Mutating a nanobody against an antibiotic biosynthesis monooxygenase

The target, an antibiotic biosynthesis monooxygenase from Myxococcia, had this sequence: MPDSRVRVVARFAVKPEFIDAFIEAARRTMVEPTLGEPGCIEYDLCQDQAEPGRFAMIETWESADALAVHLAQESLQQAVGALMHMAAEPPTVQRLASISSAD

The binder, a nanobody of 122 residues, started from this one: QVQLQESGGGLVQAGGSLRLSCAASGTIDSIGAAGWYRQAPGKERELVASILFLDLVKYADSVKGRFTISRDNAKNTVYLQMNSLKPEDTAVYYCAVVLDFKNLGPDAYRYWGQGTQVTVSS

The predicted pose of the binder on its target:
């Protein structure tokens, strides 16, 4: 059966001097509020083990509609915007359909 | 230099739909934000919808639930799907982009298209 869940990988490149500040701010302003949102199954801020300035937000949403509501939150826009002075590169996002778990 | 070409405007009856497109060309490494604005005669230009990096979106209250902004990064194109159109949606619609992802506030420099007319008859 097809899985209605949507997987997302959002990637951040953070300047070395802002790594600790980014972790603290992203946890407080992105992770904690998002975990309480309807349809949020997973929202996990992960750090690259080889390049400590590179991060991924590993996300699983119950449906495309749940993700759409999340992406329209003004508080999320404000939180992400406030973090951008710490970024070395523009963040990127990839939306994924699970191949292996859909069977 | 960035140039924007809007298309998809026209005349439509109330309750109808239109899809606007904005194709960006020129020297573009990345687009920090894109948006649609509209200006009715005698009124100031207002934000209708915007889309930022990570596909974060914002809508004017008057269009929530009826309009959807999206983009195709491979084509450097931004779309506005406009459903359940009302006569008060009549305006010239302008596409705008901001290249500097670190400055997306109201004072950010915006590249503007020439505009496309949308007319909704009652």
């Amino acid at each position: 059966m097809p899985d209605s869940r949507v997987r997302v990988v959002a990637r951040f490149a953070v300047k070395p001097e802002f790594i600790d500040a980014f972790i603290e701010a992203a946890r407080r302003t992105m992770v904690e509020p998002t975990l309480g949102e309807p349809g949020c199954i997973e929202y996990d801020l992960c750090q690259d083990q080889a390049e400590p300035g590179r991060f991924a937000m590993i996300e699983t949403w119950e449906s495309a509609d749940a993700l759409a509501v999340h992406l329209a939150q003004e508080s999320l826009q404000q939180a992400v915007g406030a973090l951008m002075h710490m970024a070395a590169e523009p963040p990127t996002v990839q939306r994924l359909a699970s191949i292996s778990s859909a069977d | 230099q960035v140039q924007l070409q809007e298309s998809g405007g026209g005349l439509v009856q109330a309750g109808g739909s239109l899809r606007l497109s904005c194709a960006a060309s020129g020297t573009i490494d990345s687009i920090g934000a894109a948006g649609w604005y509209r200006q009715a005669p005698g009124k100031e230009r207002e934000l209708v919808a915007s889309i930022l990096f990570l596909d974060l979106v914002k809508y004017a209250d008057s269009v929530k639930g009826r309009f959807t902004i999206s983009r195709d990064n491979a084509k450097n194109t931004v779309y506005l799907q406009m459903n359940s159109l009302k006569p008060e949606d009549t305006a010239v619609y302008y596409c705008a982009v901001v290249l500097d992802f670190k400055n997306l506030g109201p004072d950010a420099y915006r590249y503007w298209g020439q505009g496309t007319q949308v007319t909704v008859s009652s």

We'll number residues sequentially along each chain, rather than by an antibody scheme. Every structure and binding verdict here came from computation, with nothing measured in an experiment.

The site on the target took in a helical stretch from Leu71 to Met84, a loop from Ala87 to Pro91, and strand residues including Phe12, Thr92 and Val93. In the nanobody's CDR2, Phe53, Leu54 and Leu56 lay against largely hydrophobic parts of this surface, Asp55 formed a salt bridge with target Arg95, and Val57 hydrogen-bonded through its backbone. From CDR3, Phe101 and Lys102 reached the target's loop. Each mutant was compared with the incumbent, the best design up to that point.

The F53L, L54P, F101L, K102R mutant was predicted to be a far weaker binder than the incumbent. It could not be placed reliably on the target. Binder Phe53 and Phe101 had flanked target Met84, and both lost their rings, while proline would constrain the backbone where binder Leu54 had met target Phe12. Arginine kept the positive charge of binder Lys102, near target Lys15. No single mutation could be blamed.

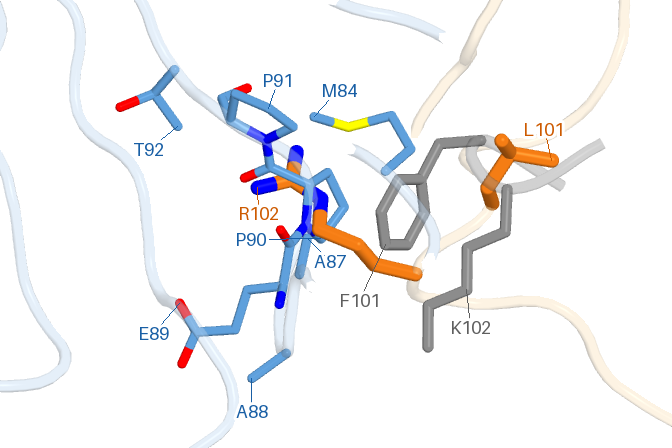
F101L and K102R are overlaid on the earlier pose near target Met84 and Ala87 to Thr92, with old side chains gray, new ones orange and target residues blue. Each close-up shows one of several predicted models, with close polar atoms joined by dashes; the text goes by what most predictions agree on, which may be fewer bonds.

Checked in silico, F101H looked like a large downgrade. Binder Phe101 had rested against target Met84, Ala87, Glu89 and Pro90, whereas the histidine mutant had no dependable pose. Histidine is smaller and more polar, and probably covered this mostly nonpolar patch less well.

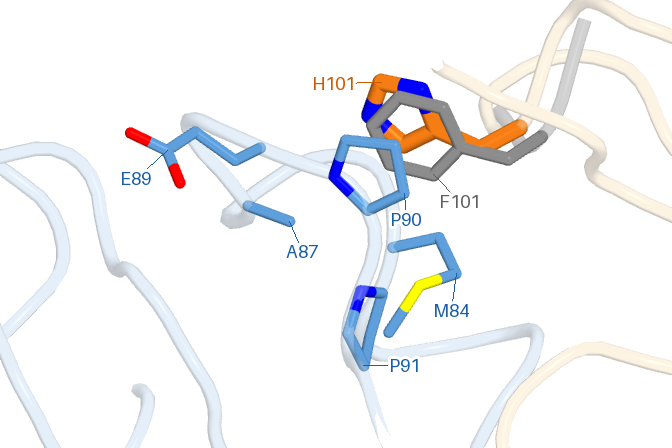
F101H is shown with target Met84, Ala87, Glu89 and Pro90.

With F101D, the binder's predicted affinity fell sharply. Again the complex was too uncertain to read contacts from. Aspartate removed the ring and would bring a negative charge near target Glu89, and either could explain the loss.

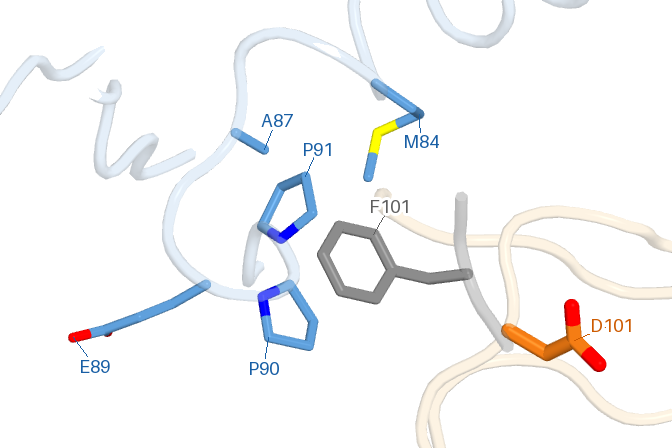
F101D is shown among target Met84, Ala87, Glu89 and Pro90.

The D55N, V57K, K58Y, F101Y mutant was modelled as much weaker than the incumbent. No trustworthy arrangement emerged. Asparagine gave up the charge that had paired with target Arg95, lysine replaced a compact valine beside target Ala72, and binder Lys58 had only grazed target Gln77. Tyrosine at 101 added a hydroxyl to the ring, but its effect could not be separated out.

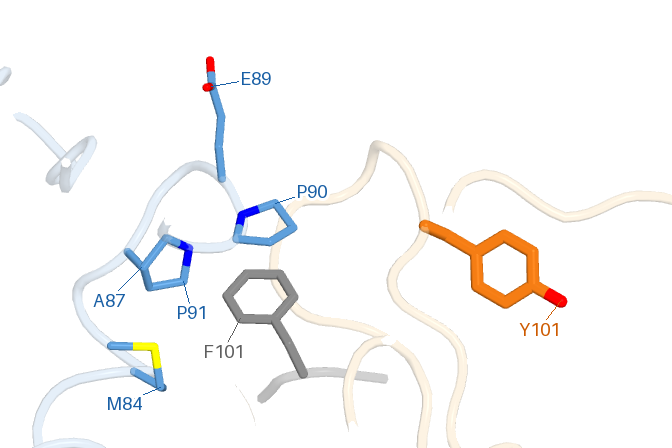
F101Y is overlaid on the earlier pose beside target Met84, Glu89 and Pro90.

D55R with F101Y looked, in the calculation, like a steep downgrade. The binding geometry was left unresolved. Arginine would turn the salt bridge with target Arg95 into a meeting of like charges, though the tyrosine, shared with the previous mutant, might also have been costly.

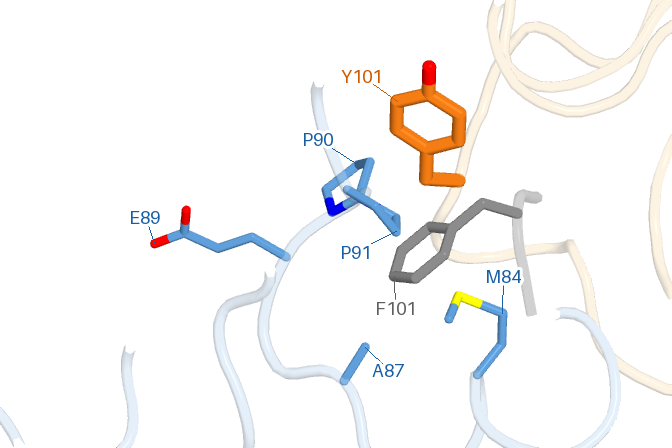
F101Y is superimposed on the earlier pose near target Met84, Ala87 and Pro90.

Under L52I, F53D, L54F and L56I, expected affinity dropped a long way. There was no credible pose. Binder Leu52 had made no steady contact, and the mutations at 54 and 56 reshaped hydrophobic side chains. My main suspect would be Asp53, which put a charge where phenylalanine had touched target Val80, Met84 and Pro91.

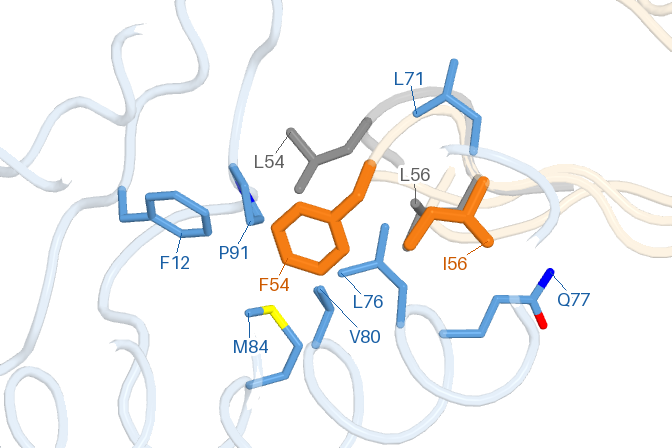
L54F and L56I are overlaid on the earlier pose with target Phe12, Leu71, Leu76 and Val80.

The D55N, L56S mutant was predicted to bind far more weakly than the incumbent. Its position on the target was uncertain. Binder Leu56 had nestled among target Leu71, Leu76, Gln77 and Val80, a space that small, polar serine would hardly fill. The charge facing target Arg95 went too, so both mutations may have contributed.

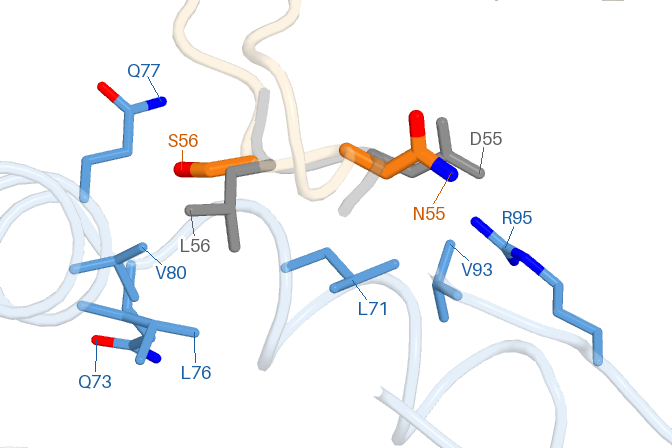
L56S and D55N are laid onto the earlier pose beside target Leu71, Leu76, Val80 and Arg95.

Run through the computation, L52M, L56K, K58W and F101L looked like a major downgrade. No reliable complex was found. Binder positions 52 and 58 had contributed little contact, so the likelier costs were a charged lysine facing the target's Leu71 and Leu76, and the missing ring at 101.

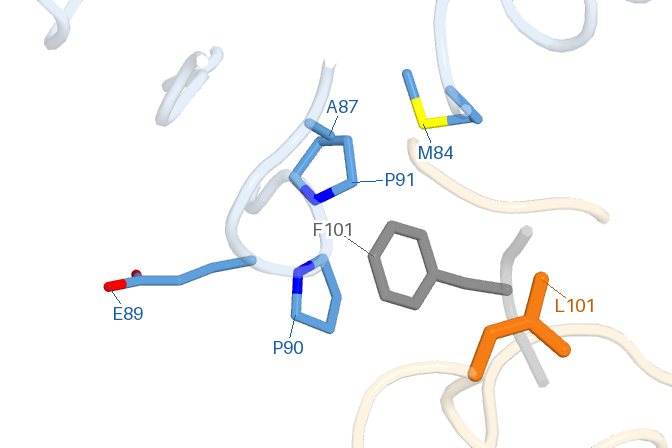
F101L is overlaid on the earlier pose near target Met84, Ala87 and Pro90.

When L52H and F101L went in, predicted affinity fell steeply. This mutant also lacked a convincing pose. Since binder Leu52 had no steady partner, I would lean toward leucine offering less flat surface than phenylalanine to target Met84 and Pro90. Histidine could still have disturbed CDR2.

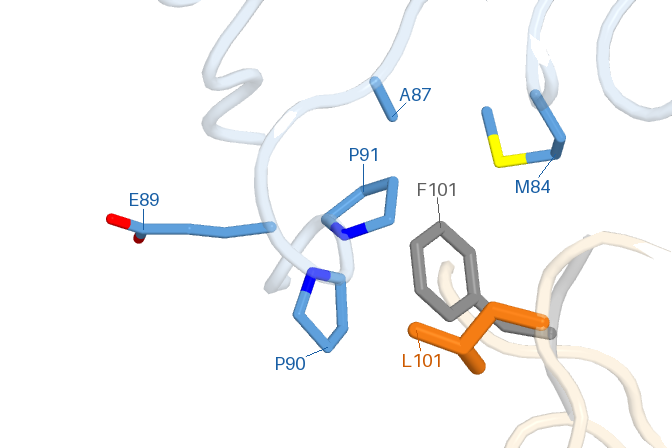
F101L is shown with target Met84, Glu89 and Pro90.

The L52D, L54Y, D55E, F101H mutant was computed to be much weaker than the incumbent. It could not be positioned with any certainty. It added a charge at 52, enlarged the residue facing target Phe12 and lengthened the acid facing target Arg95. However, F101H had caused a large loss alone and may have been enough here.

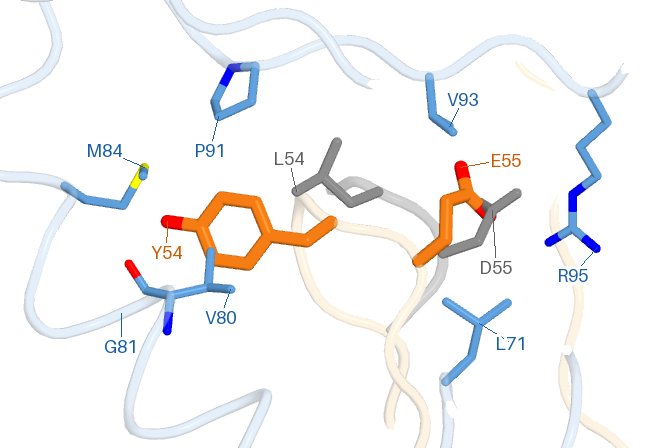
L54Y and D55E are overlaid on the earlier pose near target Val80, Pro91, Val93 and Arg95.

Checked in silico, V57T with F101W looked like an upgrade. Binder Trp101 kept the phenylalanine's contacts and also reached target Ala88, while binder Leu54 picked up target Val80. Thr57 retained the backbone hydrogen bonds to target Leu71 and Gln77 but lost touch with Ala72. The broader ring plausibly covered the target's loop better, although neither mutation was tested alone. Both were carried forward in the new incumbent.

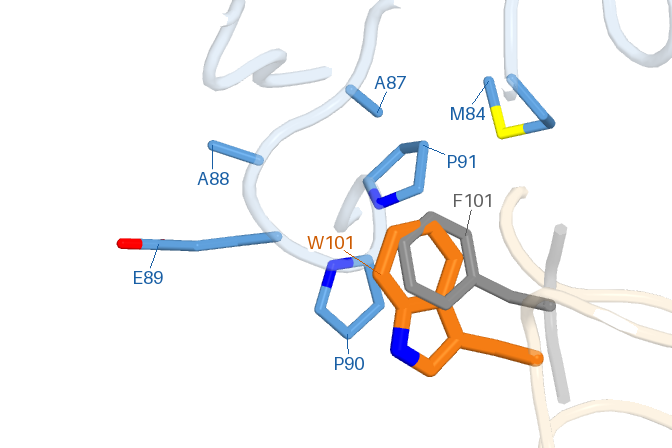
F101W is shown against target Met84 and Ala87 to Pro91.

With L52F, predicted affinity held about steady. The new ring reached target Gln77, where leucine had made no lasting contact, but binder Phe53 lost target Val80. The gain and loss may have cancelled, and the incumbent stayed.

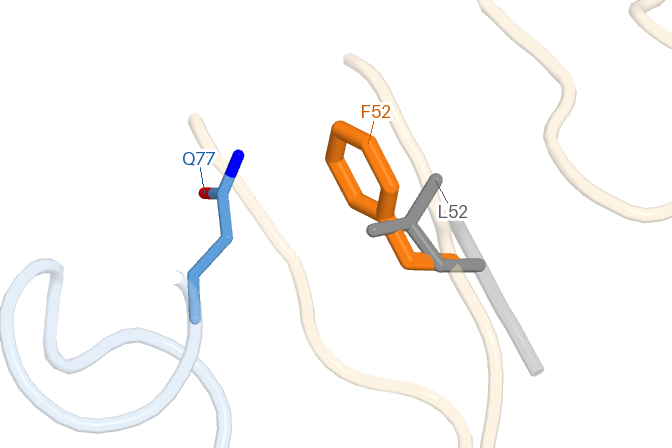
L52F is shown beside target Gln77.

The L99P mutant was predicted to be a weaker binder than the incumbent. Neither residue at this CDR3 position touched the target consistently, so contacts did not explain the result. Proline may have altered the shape of the loop carrying binder Trp101.

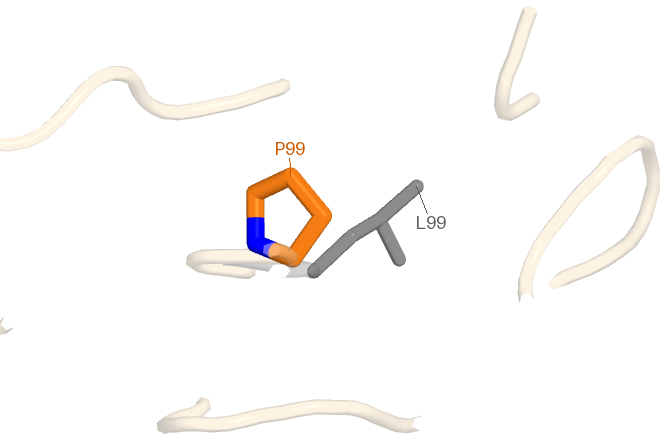
L99P is shown with no target residue close enough to be drawn.

In the model, F53L looked like an upgrade. Binder Leu53 still met target Met84 and Pro91 but, unlike phenylalanine, did not reach Val80. A lost contact does not explain a gain, though the smaller side chain may have let its neighbours settle more comfortably. The incumbent now carried F53L, V57T and F101W.

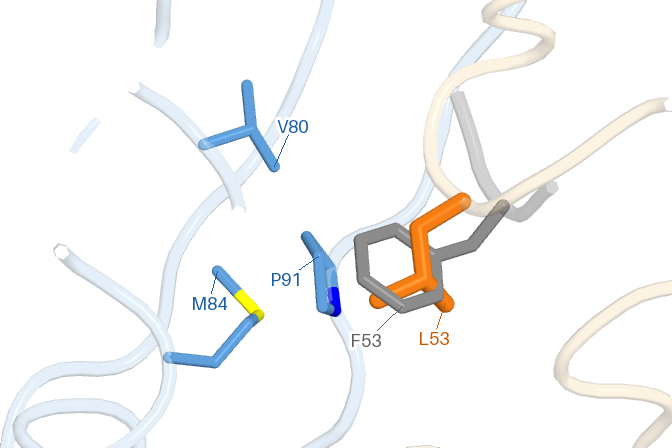
F53L is shown with target Val80, Met84 and Pro91.

With L52H, L54F, D55N and L56V, the binder's expected affinity fell heavily. No dependable pose remained. In the incumbent, binder Leu52 now touched target Gln77, and Asp55 leaned on target Val93 without the earlier salt bridge. Enlarging binder Leu54 beside target Phe12 while shortening Leu56 beside target Leu71 and Leu76 may have spoiled the fit, but the other mutations could have contributed.

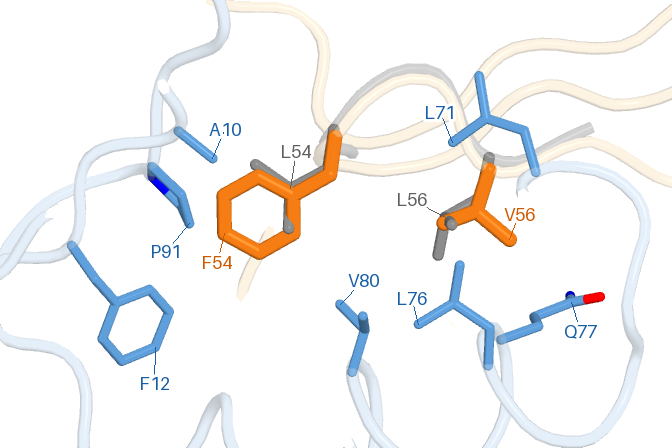
L54F and L56V are shown with target Ala10, Phe12, Leu71, Leu76 and Val80.

The L52F, L99P, L104V, Y109E mutant was predicted to be a stronger binder than the incumbent. Binder Phe52 extended the leucine's contact with target Gln77 to Val80 and Gly81, where the absence of a side chain leaves room for a ring. Binder Val104 just brushed Gly81, while Pro99 and Glu109 made no steady contact. Elsewhere, binder Leu53 gained target Val80 as Leu56 lost it, Leu54 gained target Ala10, and Lys58 gained target Ala72.

Remember that L52F had been neutral and L99P unfavorable when each was tried with Phe53 present. Perhaps Leu53 made room for the neighbouring ring, but no mutant isolated that effect. All four mutations passed into the incumbent.

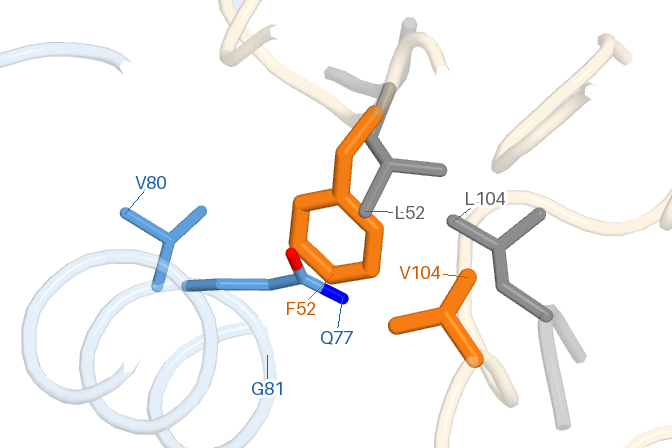
L52F and L104V are shown near target Gln77, Val80 and Gly81.

Assessed by computation, F52Y, L53I, D55R and T57G looked like a large downgrade. Binder Tyr52 hydrogen-bonded to the backbone of target Gln77 but lost Gly81, and Ile53 kept the leucine's partners. Gly57 held the backbone bond to target Leu71 and added one to Ala72. Arg55 still touched target Val93 but brought its positive charge close to target Arg95. Meanwhile binder Leu54, Lys58 and Trp101 lost target Ala10, Glu74 and Ala88, respectively. Repulsion and a more flexible CDR2 could have outweighed the new hydrogen bonds.

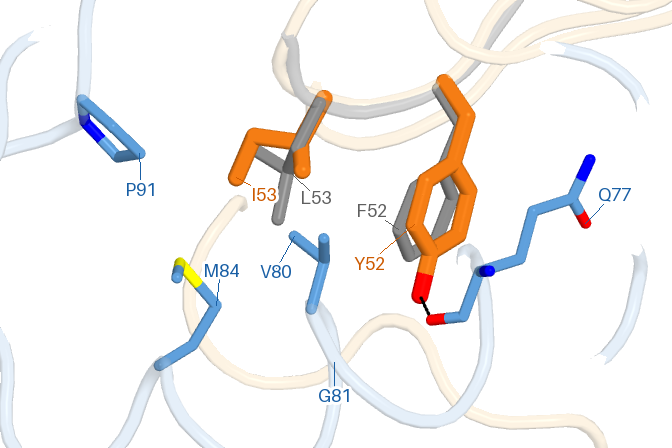
L53I and F52Y are shown with target Gln77, Val80, Gly81, Met84 and Pro91.

With L53H and T57I, modelled affinity stayed about level. Binder His53 kept target Met84 and Pro91 but let go of Val80, and Ile57 preserved the backbone bond to target Leu71. Both positions seemed to tolerate some variety, unless opposing effects cancelled. The incumbent stood.

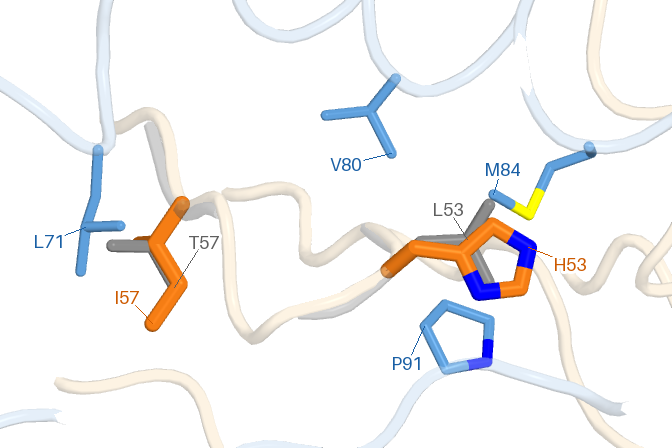
L53H and T57I are shown with target Leu71, Val80, Met84 and Pro91.

The best design overall carried L52F, F53L, V57T, L99P, F101W, L104V and Y109E. It was predicted to bind far better than the starting nanobody, with a confidently modelled interface.

Its sequence was this: QVQLQESGGGLVQAGGSLRLSCAASGTIDSIGAAGWYRQAPGKERELVASIFLLDLTKYADSVKGRFTISRDNAKNTVYLQMNSLKPEDTAVYYCAVVPDWKNVGPDAERYWGQGTQVTVSS

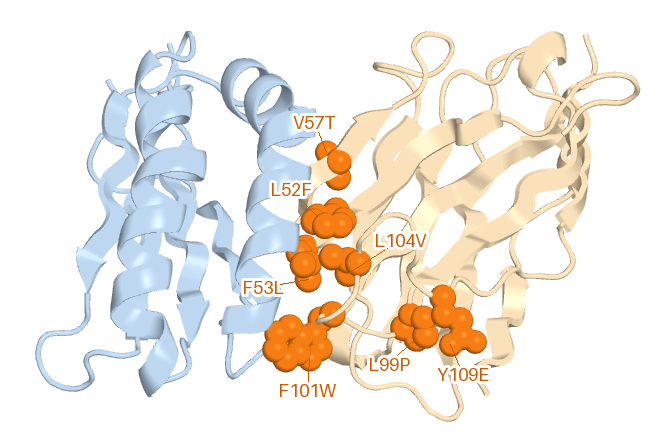
The whole final complex is shown with the target pale blue, the binder pale orange and side chains that differ from the start as orange spheres.

So what did this target want? The predictions favored a large aromatic side chain at binder position 101, with tryptophan spanning target Met84 and Ala87 to Pro90. They also favored a hydrophobic run in CDR2: Phe52 over target Gln77, Val80 and Gly81, Leu53 against target Met84 and Pro91, Leu54 reaching target Ala10 and Phe12, and Leu56 beside target Leu71 and Leu76. Position 57 worked through its backbone bond to target Leu71, with valine, threonine or isoleucine as the side chain. Binder Asp55 rested on target Val93, and Lys58 formed a salt bridge with target Glu74 and a hydrogen bond to Gln77.

The predictions argued most directly against histidine or aspartate at binder position 101. On the less certain evidence of combined mutations, they also disfavored leucine or tyrosine there, aspartate at 53, arginine at 55 near target Arg95, and replacing the leucines at 54 and 56.